Redesigning a minibinder against a DUF982 protein

The target is a DUF982 domain-containing protein from Mesorhizobium alhagi.

Target sequence: MVKLEDGIFDQAVKVQGARPGQVQHIGSARKAAEWLLNKWPLKIDTAKARAARKACLEVLEGQRKAAAARQAFRDAAEEAGILIGDDNPPTPKPMMRKT

Starting binder sequence: SPPPGEERRTADLDVVRKDGTRVRLRLTVVAMPGEPDAAERAKRKIAEAAARLGVDASDLYIMARILLHGAVKHFDVDIEPLN

All structures and binding effects here are model predictions, so experiments might show something different.

1. V16E/M63F changes a binder valine in the first strand, resting on target D45, and a methionine in the second helix, resting on target R53. Here is the call: predicted binding is sharply down, and the starting design remains the running best. The variant cannot be placed reliably on the target. An acid beside D45 or a rigid ring against R53 could be responsible.

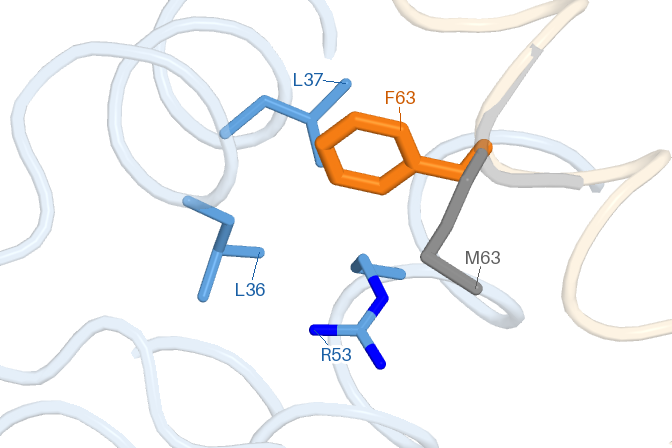
M63F laid onto the earlier pose, with the old side chain gray, the new one orange and target L36, L37 and R53 blue. Each close-up shows one of several predicted models, with close polar atoms joined by dashes; the description keeps to bonds found in a majority of the models.

2. S58E replaces a second-helix serine that has no consistent target contact. The modelled grip tightens, and this variant becomes the running best. E58 forms a salt bridge with target K54, so the gain probably comes from a longer, negatively charged side chain reaching a partner that serine could not.

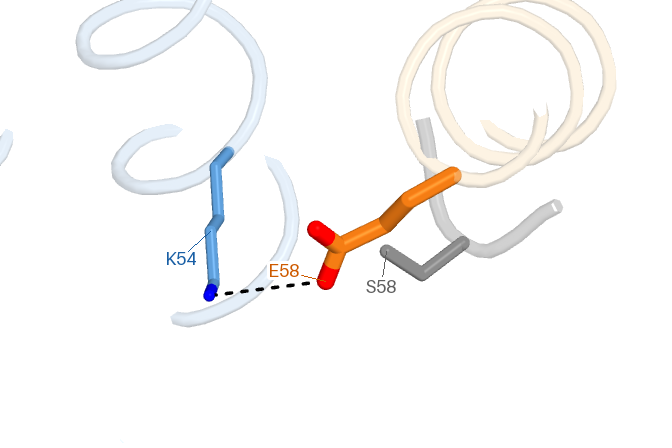
S58E beside target K54.

3. R65K/L67K alters two helix residues: R65 lies against target L57 and pairs with target E61, while L67 touches target L37. With these edits, binding is likely to be poorer, and both are dropped. The lysines keep the same partners, so the contacts alone don't explain the loss. A charged residue may simply suit the hydrophobic L37 less well.

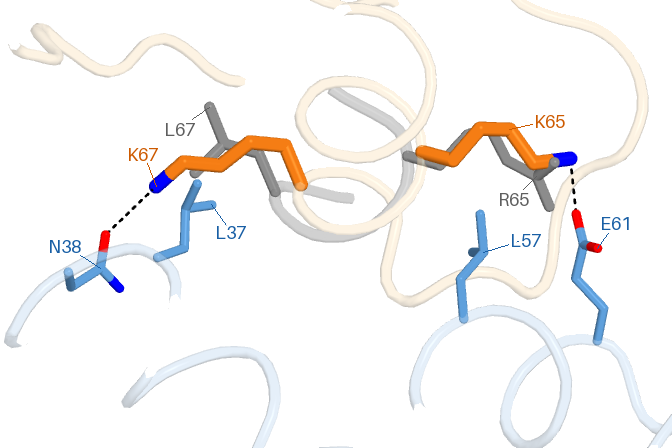
R65K/L67K with target L37, N38, L57 and E61.

4. E58K/D59E changes the partner of target K54 and its neighbor D59, which touches target R50 and forms a salt bridge with target R53. In predicted binding, the advantage goes to the running best. E59 keeps the aspartate's contacts, but K58 loses the bridge to K54, making the charge reversal the likelier cause.

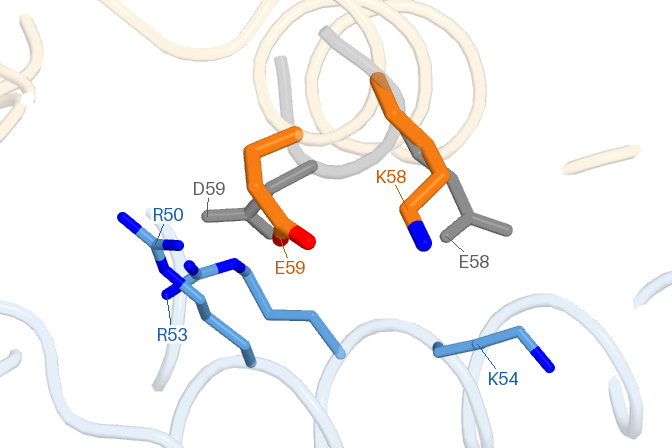
E58K/D59E with target R50, R53 and K54.

5. I66P replaces a helix isoleucine nestled against target A33, L37 and R53. The prediction is that binding falls steeply, so the edit is discarded. No dependable bound structure emerges. Proline lacks the backbone NH needed for helical hydrogen bonding, and it probably distorts the helix facing the target.

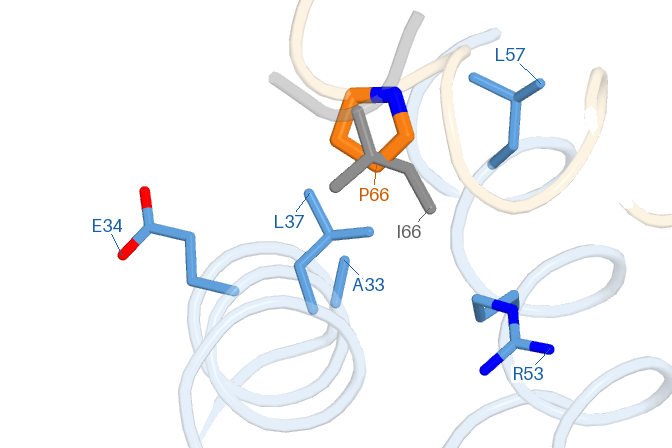
I66P laid onto the earlier pose, with target A33, E34, L37, R53 and L57.

6. I66L/A71S changes the same isoleucine, along with a loop alanine that grazes target L4. The computed grip tightens, and both edits carry forward. L66 keeps the isoleucine's partners and adds target L57, while S71 has no lasting contact. Leucine branches farther from the backbone and may fit this patch better, though the two edits are not tested separately.

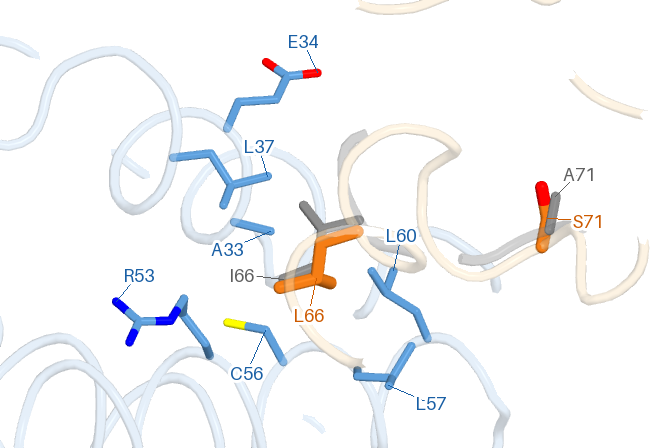
I66L/A71S with target residues including A33, L37, R53 and L57.

7. L66N swaps the leucine lying against target A33, L37, R53 and L57 for asparagine. If this edit is made, binding is likely to be far poorer, so leucine stays. The model cannot settle on a trustworthy complex. A shorter, polar side chain probably fills this largely hydrophobic site badly and is costly to bury.

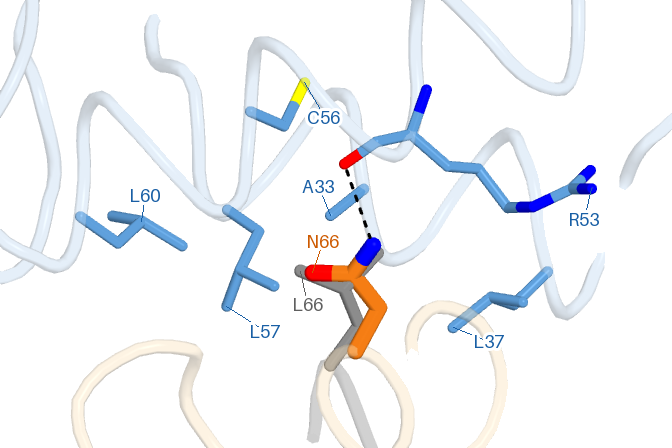
L66N with target A33, L37, R53, C56, L57 and L60.

8. L13F/R65D changes a first-strand leucine touching target L37 and the arginine paired with target E61. The running best holds a large advantage in predicted binding. F13 only skims L37, and D65 still touches target L57 but puts a negative charge near E61. Repulsion and poorer packing may both contribute, despite a new salt bridge from binder K73 to E61.

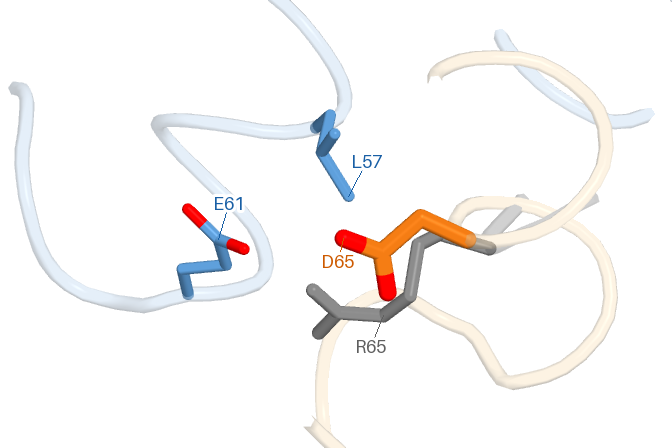
R65D with target L57 and E61.

9. A11Y/L67R replaces a first-strand alanine that brushes target N38 and the helix leucine on target L37. The call is that predicted binding goes down, and neither edit is kept. Y11 finds no regular partner, while R67 stays on L37 and hydrogen-bonds to N38. Binder L13 loses contact with L37, and binder H69 with target R30, losses that may outweigh the new bond.

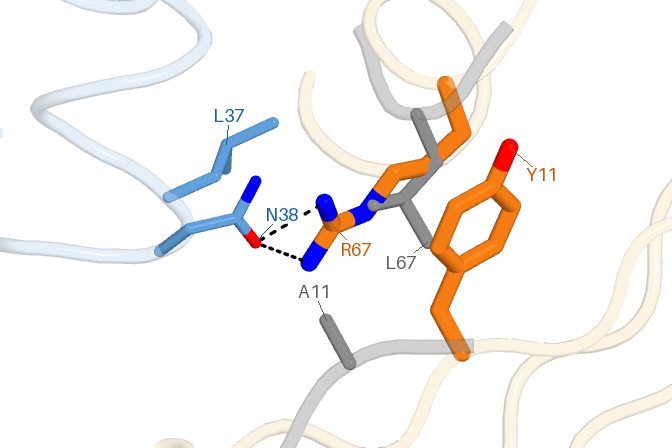
A11Y/L67R with target L37 and N38.

10. L13Q/R24L changes the strand leucine on target L37 and a second-strand arginine with no stable target contact. The predicted grip tightens, making this the running best. Q13 still lies against L37 and adds a hydrogen bond to its backbone, while L24 gains no partner. That bond is a plausible reason, although an indirect effect of R24L cannot be excluded.

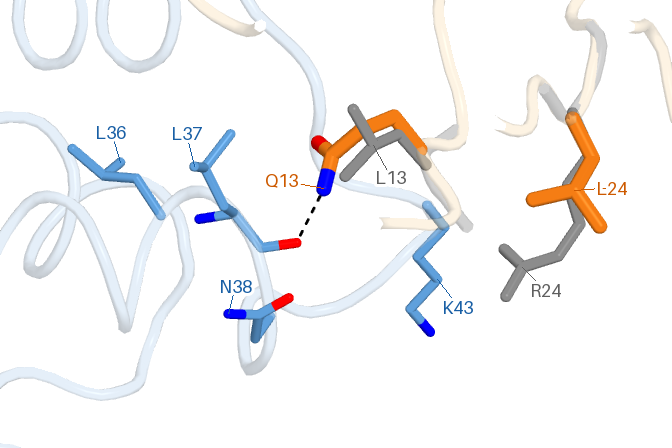
L13Q/R24L with target L36, L37, N38 and K43.

11. D12K/L66I changes a first-strand aspartate that grazes target L37 and restores isoleucine at position 66, where leucine now touches target A33, R53, C56 and L57. Binding is expected to be much poorer, and both edits are dropped. K12 remains marginal, while I66 touches A33, L37 and R53 but misses C56 and L57. This fits a preference for leucine's shape, though the charge reversal at position 12 may also matter.

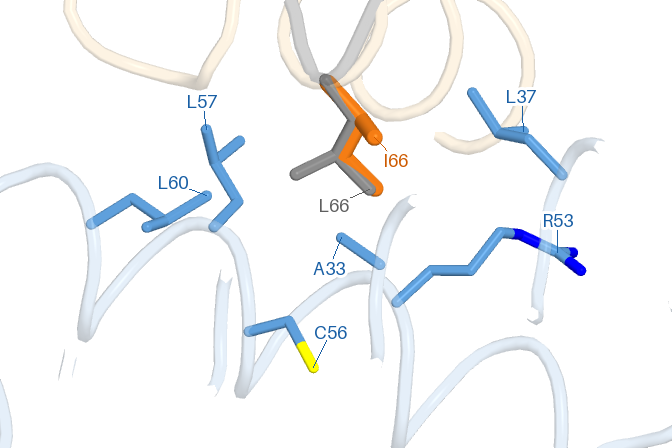
L66I with target A33, L37, R53, C56, L57 and L60.

12. D14I/E58F replaces two binder acids: D14 in the first strand, lightly touching target K43 and D45, and E58, paired with target K54. The modelled grip loosens greatly, so the running best stands. There is no reliable complex to inspect. Phenylalanine cannot form the salt bridge, which may account for part of the loss.

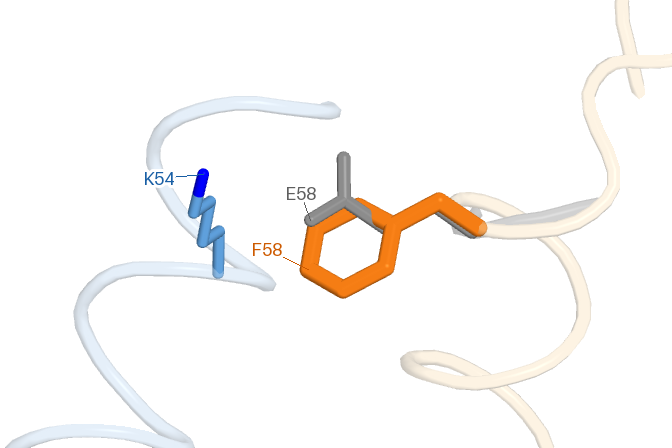
E58F laid onto the earlier pose, beside target K54.

13. R22H/G70Y changes a second-strand arginine that rests on target K43 and hydrogen-bonds to its backbone, plus a loop glycine that skims target L4, L57 and E61. Binding is likely to be comparable, and the edits are not adopted. H22 touches target D45 instead. Y70 hydrogen-bonds to target D6 and the backbone of E5, and leans on target R30 and L60. Other contacts shift too, with binder H69 losing its hydrogen bond to R30, so gains and losses may cancel.

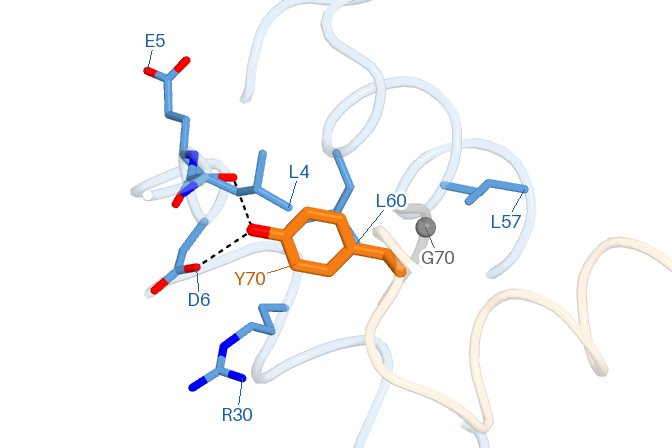
G70Y with target L4, E5, D6, R30, L57 and L60.

14. K73R replaces a loop lysine that only just reaches target E61. Against the running best, predicted binding is a tie, and lysine stays. R73 does form a salt bridge with E61, but binder R65 already pairs with that glutamate, so a second partner may add little.

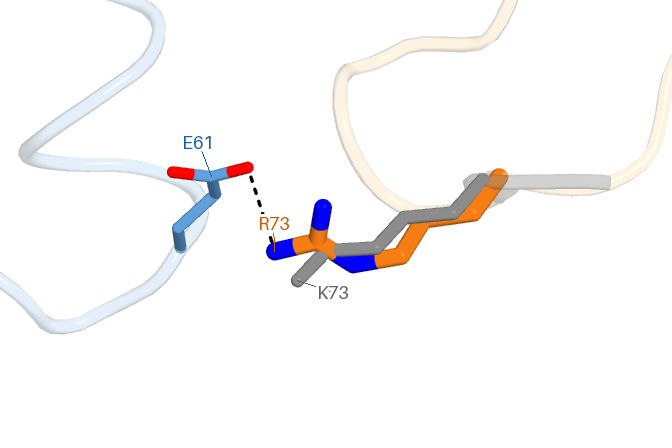
K73R beside target E61.

15. L67Q changes only the helix leucine on target L37. The computed call is that binding is down, so leucine is retained. Q67 still touches L37, but binder L66 loses contact with target C56. Together with the lysine and arginine variants, this suggests that position 67 is best kept hydrophobic.

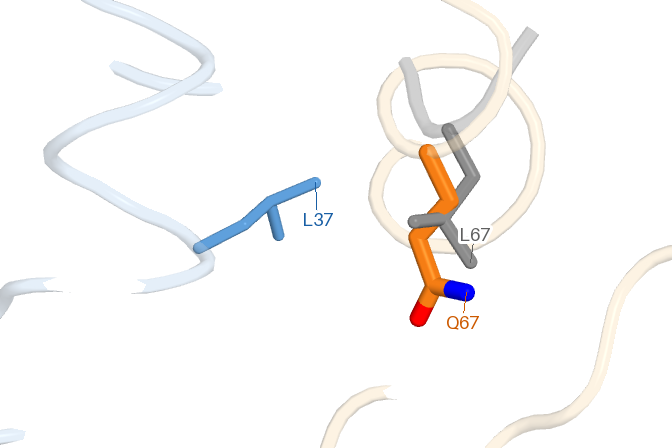
L67Q beside target L37.

16. D14E/G70H lengthens the aspartate near target K43 and D45 and replaces the glycine near target L4, L57 and E61. The predicted grip loosens, and neither edit carries forward. E14 makes only glancing contacts, while H70 touches target E5 and L60 and hydrogen-bonds to the E5 backbone. Binder Q13 and H69 lose their hydrogen bonds to target L37 and R30, respectively, which may cost more than H70 adds.

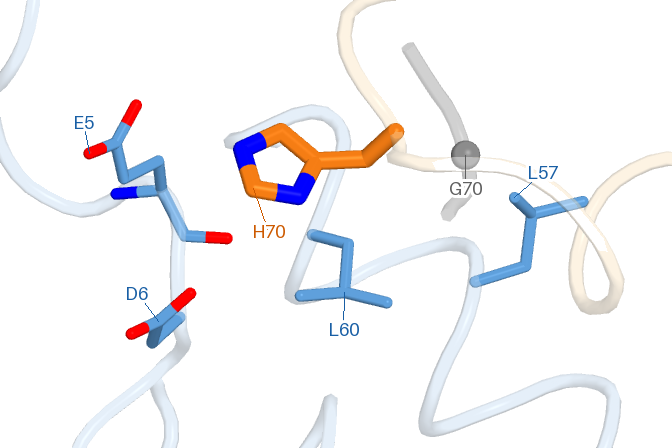
G70H with target E5, D6, L57 and L60.

17. E58I puts isoleucine in place of the glutamate paired with target K54. With this edit, binding is likely to be poorer, so glutamate stays. I58 lies against target R53 and K54, and the binder sits differently on the target. Nonpolar contact apparently does not make up for the charge pair.

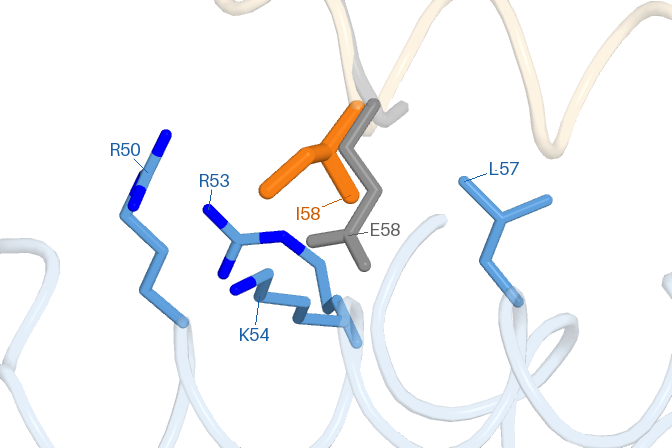
E58I with the old binder laid onto the new pose, beside target R50, R53, K54 and L57.

The overall best is variant 10, which carries L13Q/R24L/S58E/I66L/A71S. It is predicted to bind far better than the starting design, and its interface is modelled with confidence.

Final binder sequence: SPPPGEERRTADQDVVRKDGTRVLLRLTVVAMPGEPDAAERAKRKIAEAAARLGVDAEDLYIMARLLLHGSVKHFDVDIEPLN

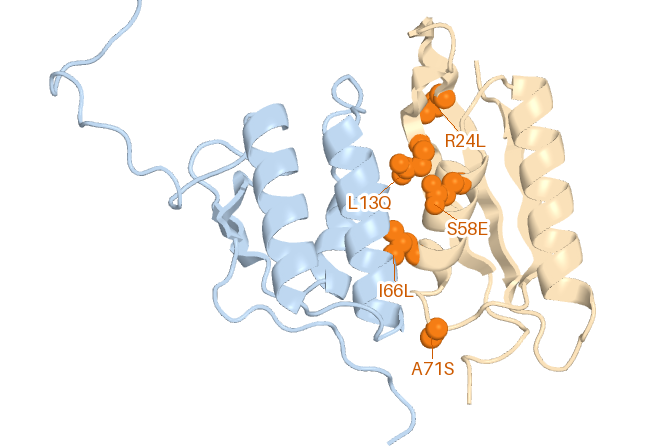
The final complex, with the target pale blue, the binder pale orange and side chains that differ from the start as orange spheres.

The predictions favor a binder whose second helix presents a hydrophobic face. Binder I62, M63, L66 and L67 together cover target A33, L37, R53, C56 and L57, and leucine fares best among the residues tried at 66 and 67. Around that face, the predictions favor complementary charges: binder E58 for target K54, D59 for target R53 and R65 for target E61. Of these, only E58 is supported by single edits.

At the edges, the favored design has polar side chains making hydrogen bonds, from binder Q13 and R22 to the backbones of target L37 and K43, and from binder H69 to target R30. The predictions argue against proline or asparagine at 66, polar or charged residues at 67, losing the acid at 58 and, less certainly, an acid at 65. Variants with extra contacts at loop positions 70 and 73 bring no predicted gain.